Q: The target is tRNA-specific adenosine deaminase from Planctomycetaceae.

Target sequence: MIAHDNRHDAFMREAIGAAGHNPLQPFGSVIVDRRLESVVATGANRAYENPIWHGEIVALNTWASLESRPDAEHLSLFTTAEPCPMCQAAILWAGISEVVFGTSVETLAGLGWKQFNVKSEDICQLAPFAECQITGGVLEAECDELFQAAARHRDPNQPQ

Starting nanobody, numbered sequentially along its chain: QVQLQESGGGLVQAGGSLRLSCAASGTLLSSDLMGWYRQAPGKERELVAGITSDGLAVYADSVKGRFTISRDNAKNTVYLQMNSLKPEDTAVYYCAVLDLSSLSRSGLKVYWGQGTQVTVSS

Backbone model:
Amino acid sequence: MIAHDNRHDAFMREAIGAAGHNPLQPFGSVIVDRRLESVVATGANRAYENPIWHGEIVALNTWASLESRPDAEHLSLFTTAEPCPMCQAAILWAGISEVVFGTSVETLAGLGWKQFNVKSEDICQLAPFAECQITGGVLEAECDELFQAAARHRDPNQPQ
Amino acid sequence: QVQLQESGGGLVQAGGSLRLSCAASGTLLSSDLMGWYRQAPGKERELVAGITSDGLAVYADSVKGRFTISRDNAKNTVYLQMNSLKPEDTAVYYCAVLDLSSLSRSGLKVYWGQGTQVTVSS
């Protein structure tokens, strides 16, 4: 696949980079200003400190704390896995109307990850006051490998 | 309950080495991962390295190739060999035991040590 959307891939690689801060829970997120084509906030899962600090929540809190916070209408959130209902709702409340993810909830469930079995698109449809564009599967194989690798650490009896 | 005793922190010049150790008392499960987190001044706590009872290691990207984690199951002790230290490695290092019995997007059950200071001067 040669003619790929390099812009989405580049920002998903930033989210993958953020996930490297917690490879045991490799949920990494970045918030991108579409006008500047730049990352304005980054987040990695920190659930070891606060159980609701998913990568998306950490990125949103970072963005909200900026002195010259960019307006949400021009922002996209890139994240290594499809947001759970908590995170998708938080994204909608923040006014961010584009979400790009790698690994789907369905794939996470197939790998044994415990979380809601609800698509982020379904949560967006429950918000009649918000427009929310959801794009999945960006760098999906690379994102899937993050979650497969983390799952292998859970089972110490698996031979290598 | 699991109790953790850390040692080996201190002051070292950039390029130097330190070895941290942490002994766990109490009952550990075969599914428990032992490891190290660190927290620098003004920053959030982050994973450094972890190791399962059968020796499978995980490293944060920032320390790969410089740090090595190892585990002595007979002593319930984990070691972190830190080489090629940089001023950016300055932090309080916390020993941790993590219950990995199930995958979760949310909270892990974590037992924390009290932390040991590592300071890397330039």
């Amino acid at each position: 696949m040669i003619a790929h959307d390099n812009r989405h891939d580049a920002f998903m690689r930033e989210a993958i980079g953020a996930a490297g801060h917690n490879p045991l829970q490799p949920f990494g997120s970045v918030i991108v200003d579409r006008r500047l084509e730049s990352v304005v906030a980054t987040g990695a899962n920190r659930a070891y400190e606060n159980p609701i600090w998913h990568g998306e929540i950490v990125a949103l809190n970072t963005w909200a704390s900026l002195e010259s916070r960019p307006d949400a209408e021009h922002l996209s959130l890139f994240t290594t896995a499809e947001p759970c209902p908590m995170c998708q709702a938080a994204i909608l409340w923040a006014g961010i109307s584009e979400v790009v993810f790698g690994t789907s909830v369905e794939t996470l469930a197939g790998l044994g990850w415990k979380q809601f079995n609800v698509k982020s698109e379904d949560i967006c449809q429950l918000a009649p006051f918000a427009e929310c564009q959801i794009t999945g599967g960006v760098l999906e194989a690379e994102c899937d490998e993050l979650f497969q690798a983390a799952a292998r650490h859970r089972d110490p009896n698996q031979p290598q | 309950q699991v109790q953790l005793q850390e040692s080996g922190g201190g002051l070292v010049q950039a390029g130097g080495s330190l070895r941290l150790s942490c002994a766990a008392s109490g009952t550990l499960l075969s599914s428990d991962l032992m490891g190290w987190y660190r927290q620098a001044p003004g920053k959030e706590r982050e994973l450094v390295a972890g190791i399962t009872s059968d020796g499978l290691a995980v490293y944060a990207d920032s320390v790969k190739g410089r740090f090595t984690i190892s585990r002595d199951n007979a002593k319930n002790t984990v070691y972190l060999q830190m080489n090629s230290l940089k001023p950016e490695d300055t932090a309080v290092y916390y020993c941790a035991v993590l219950d990995l019995s199930s995958l979760s997007r949310s909270g892990l059950k974590v037992y924390w040590g009290q932390g040991t200071q590592v300071t890397v001067s330039s």

A: All structures and effects on binding described here come from computational prediction, not from laboratory measurement.

Q: Describe the change in predicted affinity from L to D at position 98.

A: Predicted affinity falls sharply. This CDR3 leucine only grazes the target's L24, yet the mutant has no reliable bound pose. The leucine may support the binder's own loop in a way a charged aspartate cannot.

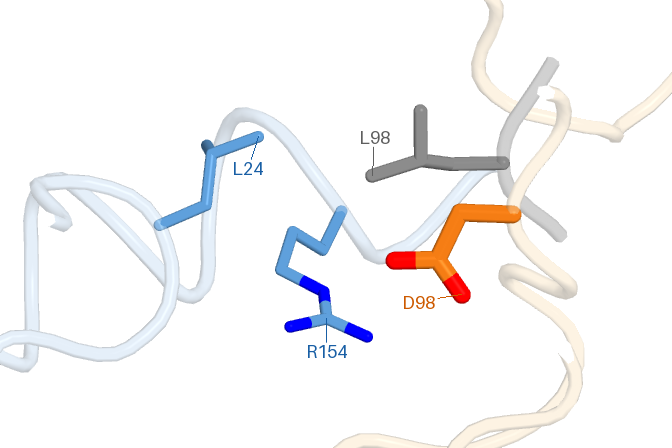
L to D at position 98, with the old side chain gray, the new one orange and target residues L24 and R154 blue. Only one of the repeated predictions is pictured each time, with dashes for its possible hydrogen bonds; the text counts only contacts that most of the models share.

Q: Do S to G at position 104 and R to K at position 105 together make a weaker binder or a stronger one?

A: A far weaker one is predicted, with no dependable pose. In the original CDR3, S104 makes a backbone hydrogen bond to target Q25. R105 lies against target F27, H54 and C84, forms a salt bridge with E56, and hydrogen-bonds to Q115 and the E82 backbone. Lysine may not reproduce that network, and glycine may loosen the loop, but their effects cannot be separated.

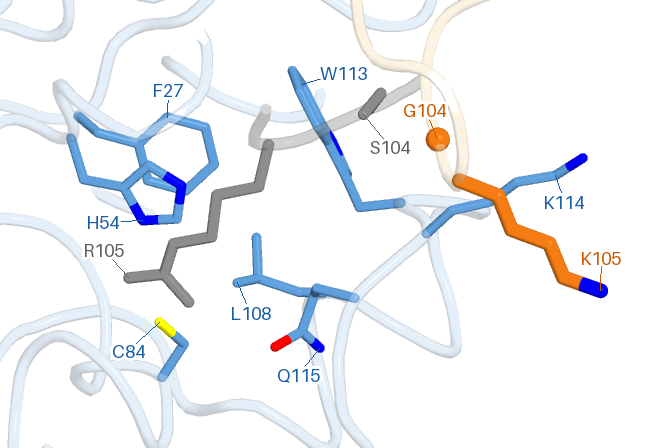
S to G at position 104 and R to K at position 105, overlaid on the earlier pose, with target F27, H54, C84 and Q115.

Q: Does S to Y at position 106 strengthen or weaken the complex?

A: It greatly weakens the modelled complex, leaving the binder's placement uncertain. This CDR3 serine hydrogen-bonds with target Q25, H54 and the P51 backbone. A tyrosine ring is probably too bulky for that polar spot.

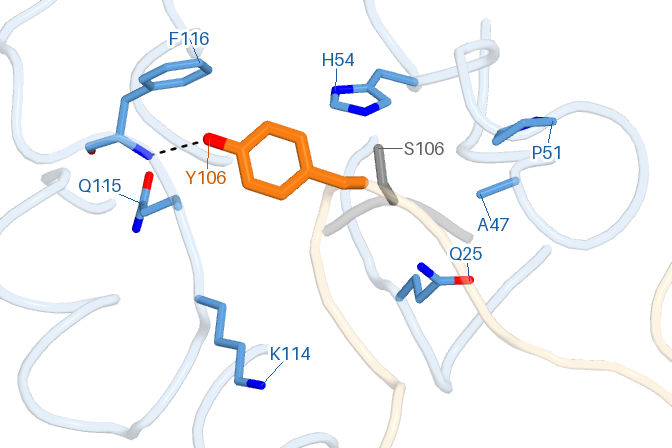
S to Y at position 106, with target Q25, P51 and H54.

Q: Would V to M at position 58 bind any differently from the running best?

A: Yes, it is expected to bind more weakly. Both side chains reach from CDR2 to target P23, L24 and H153. With methionine, however, binder A57 loses its backbone hydrogen bond to H153, and other packing contacts shift. The longer side chain may push its neighbours out of place.

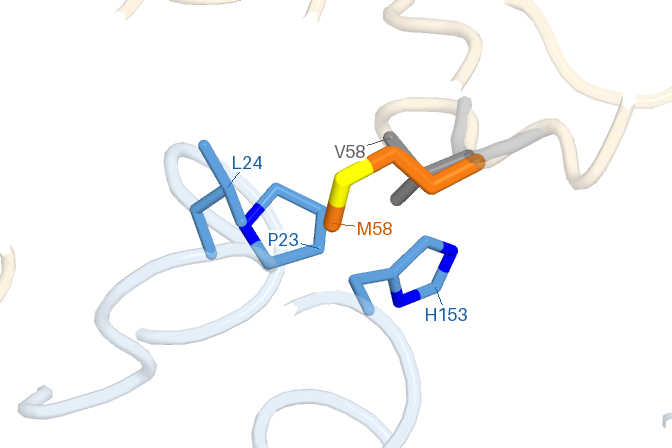
V to M at position 58, with target P23, L24 and H153.

Q: How do S to W at position 102 and L to V at position 103 look for binding?

A: Poor: predicted binding deteriorates, and the starting design remains the running best. In CDR3, S102 touches target K114, while L103 nestles against target G112, W113, A151 and R154 and pairs backbones with K114. The mutant has no trustworthy pose to show which mutation matters.

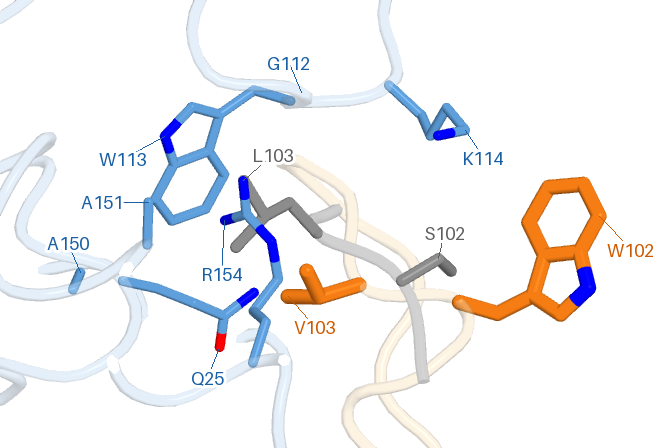
S to W at position 102 and L to V at position 103, with target W113, K114 and R154.

Q: L to R at position 56: good idea or bad idea for binding?

A: Good idea: predicted affinity rises, and this becomes the running best. The CDR2 leucine rests against target R152 and H153. Arginine keeps the H153 contact and hydrogen-bonds to the R152 backbone, which a leucine side chain cannot do and which plausibly explains the gain. Binder V110 also meets target Y48.

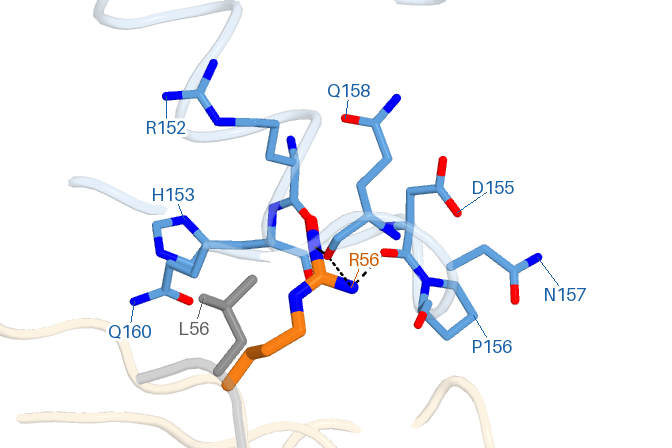
L to R at position 56, with target R152 and H153.

Q: Describe what L to V at position 103 does to predicted affinity by itself.

A: Predicted affinity falls steeply. Valine still touches target W113 and R154, but loses G112, A151 and this position's backbone bond to K114, while neighbouring contacts rearrange. A shorter side chain that branches next to the backbone seems unable to fill leucine's place.

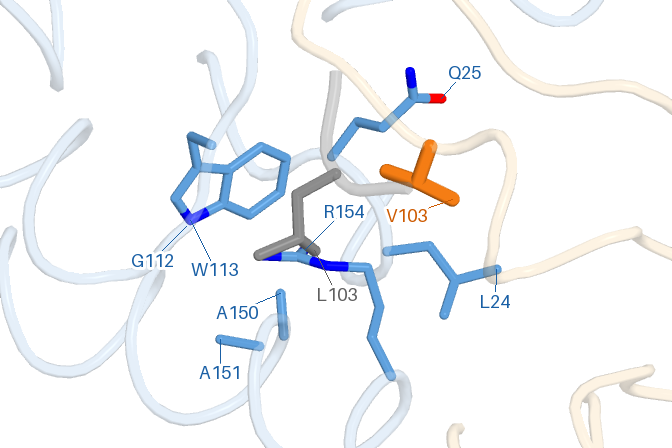
L to V at position 103, with target G112, W113, A151 and R154.

Q: Is the binder weaker or stronger with R to Y at position 56 and L to P at position 98?

A: Much weaker in the prediction, with no reliable pose. The mutant gives up the arginine that bonds to target R152 and the leucine that brushes target L24. Proline could distort the base of CDR3, but neither mutation can be singled out.

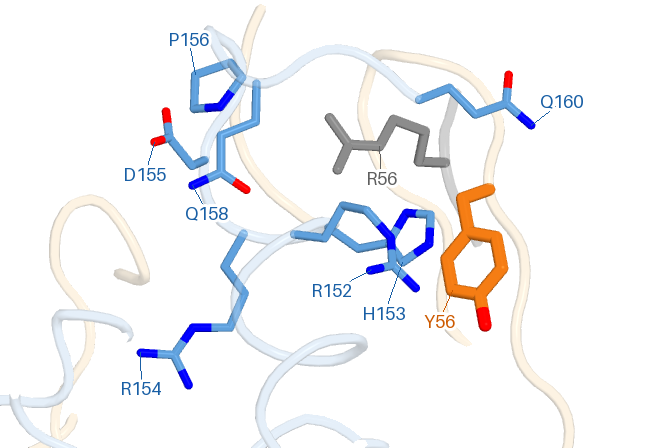
R to Y at position 56, with target R152, H153 and R154.

Q: Do L to Y at position 98 and R to Y at position 105 strengthen or weaken the complex?

A: They weaken the predicted complex severely, and no convincing pose emerges. Tyrosine probably cannot replace R105's hydrogen bonds to target E82 and Q115, though a ring at position 98, near target L24, may also disturb the loop.

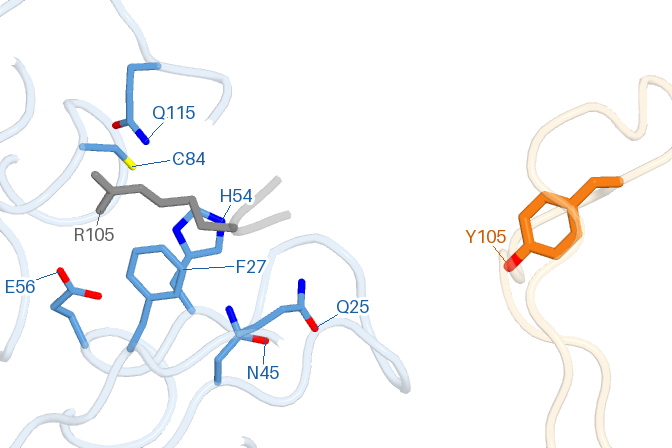
R to Y at position 105, overlaid on the earlier pose, with target F27, H54, E56 and Q115.

Q: Would S to A at position 104 bind any differently from the running best?

A: Yes, far more weakly, according to the prediction. The backbone bond to target Q25 survives. Binder S102 loses its hydrogen bond to target K114, and binder R105 trades contact with C84 for bonds to E56 and K114. These mixed shifts do not explain so large a drop; perhaps the serine hydroxyl helps shape the loop.

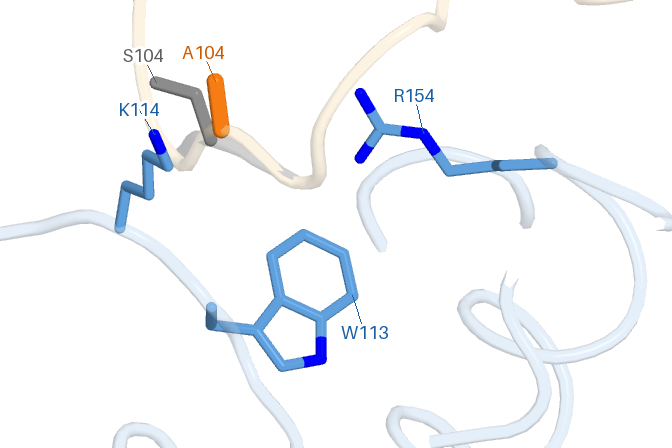
S to A at position 104, with target W113, K114 and R154.

Q: How do L to W at position 100 and L to I at position 108 look for binding?

A: Promising: predicted binding improves, and both CDR3 mutations join the running best. L100 only skims target R154, whereas tryptophan spreads across target L24, Q25, H153 and R154. Binder position 108 goes from resting on Q25 to lightly brushing Q25 and A47. The broad ring is a plausible contributor, but neither mutation is tested alone.

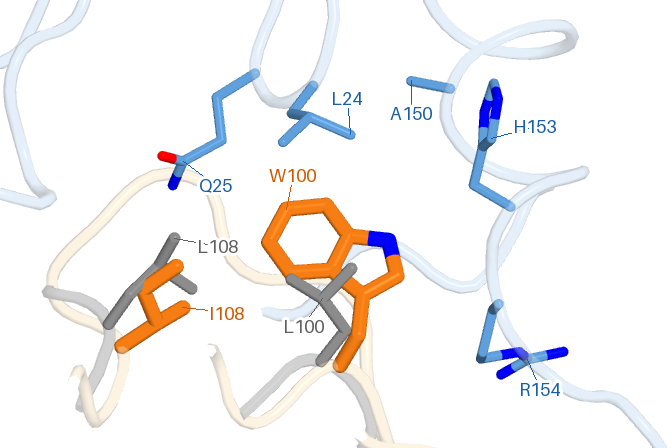
L to W at position 100 and L to I at position 108, with target L24, Q25, H153 and R154.

Q: S to E at position 102: good idea or bad idea?

A: Good idea: computed affinity rises, and the mutation is carried forward. Serine's hydrogen bond to target K114 becomes a salt bridge, so pairing opposite charges probably helps. Binder S101 also gains a backbone hydrogen bond to target R154, while binder S30 loses a hydrogen bond to target D155.

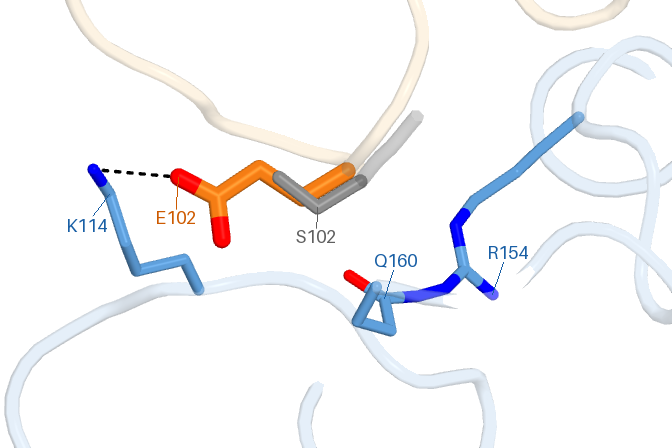
S to E at position 102, with target K114 and R154.

Q: Describe the change in predicted affinity from S to T at position 30 with L to E at position 103.

A: Predicted affinity drops heavily. In CDR1, S30 hydrogen-bonds to target Q158, whereas threonine makes no lasting contact. E103 merely grazes target K114 and R154, losing leucine's packing and backbone bond. A charge probably suits the patch around target W113 and A151 poorly, though position 30 may share the blame.

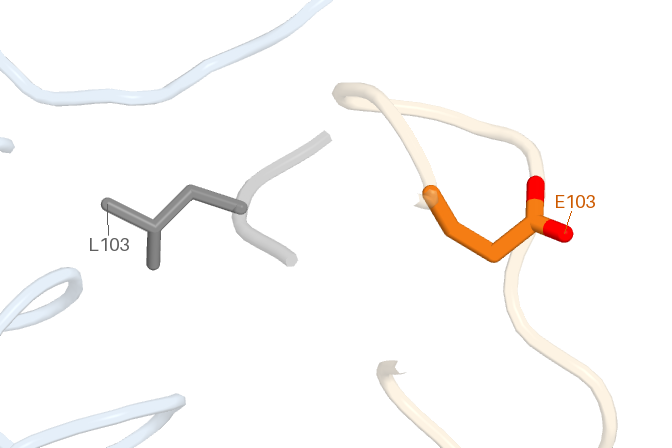
L to E at position 103, with the old binder overlaid on the new pose and no target residue near enough to draw.

Q: Does T to D at position 52 make a weaker binder or a stronger one?

A: A stronger one is predicted, and it becomes the running best. This CDR2 threonine lies against target H153; aspartate keeps that contact and adds a hydrogen bond, likely because a carboxylate is a good acceptor. Binder R56 and V58 lose their packing against H153, while framework L47 gains contact with target N22.

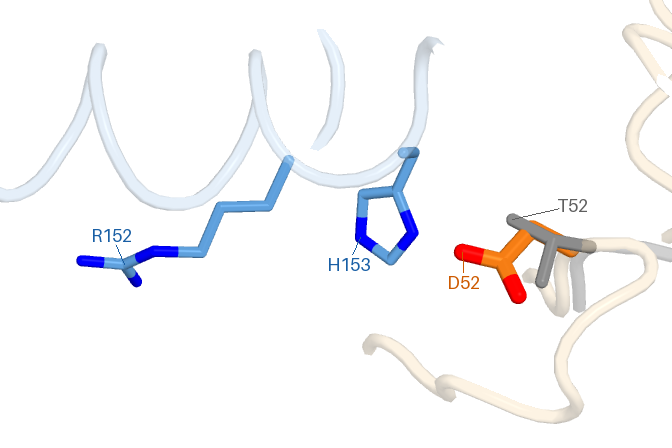
T to D at position 52, with target R152 and H153.

Q: Does D to L at position 52 strengthen or weaken the complex?

A: It weakens the modelled complex, so aspartate stays. Leucine touches target H153 without the hydrogen bond; binder V58 regains H153, and binder L47 loses N22. With threonine and leucine both trailing aspartate, that bond appears to matter more than packing alone.

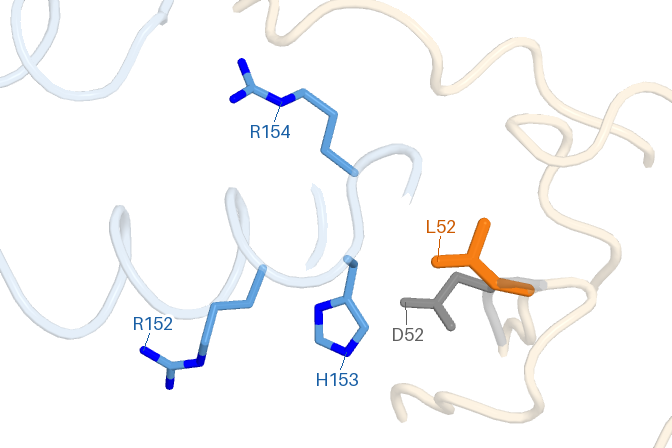
D to L at position 52, with target R152, H153 and R154.

Q: Which design is best overall?

A: The one combining T to D at position 52, L to R at position 56, L to W at position 100, S to E at position 102 and L to I at position 108. It is predicted to bind far better than the start, with a confidently modelled interface.

Its sequence: QVQLQESGGGLVQAGGSLRLSCAASGTLLSSDLMGWYRQAPGKERELVAGIDSDGRAVYADSVKGRFTISRDNAKNTVYLQMNSLKPEDTAVYYCAVLDWSELSRSGIKVYWGQGTQVTVSS

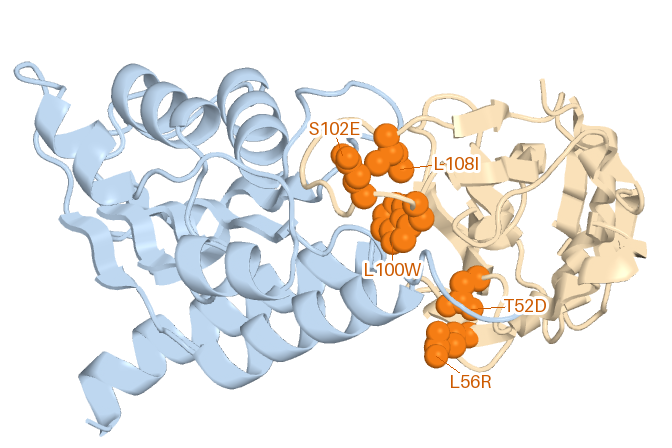
The whole final complex, with the target pale blue, the binder pale orange and side chains that differ from the start as orange spheres.

Q: What does this target want from a binder?

A: The predictions favor a CDR3 that keeps leucine at 103 against target W113 and A151, serines at 104 and 106, and arginine at 105 reaching target E56, E82 and Q115. They also favor an acid at 102 facing target K114, and a broad tryptophan at 100, assessed only alongside isoleucine at 108.

In CDR2, they favor hydrogen-bonding side chains, D52 for target H153 and R56 for the target's R152 backbone, with compact V58 against target P23 and L24. Framework Y37, E44 and L47 add contacts with target Y48, R46 and P23 respectively, though no mutant probes them.

The predictions argue against aspartate at 98, valine at 103, alanine at 104, tyrosine at 106, methionine at 58 and leucine at 52. Replacing R105 or putting a charge at 103 also looks risky, although that evidence comes only from double mutants.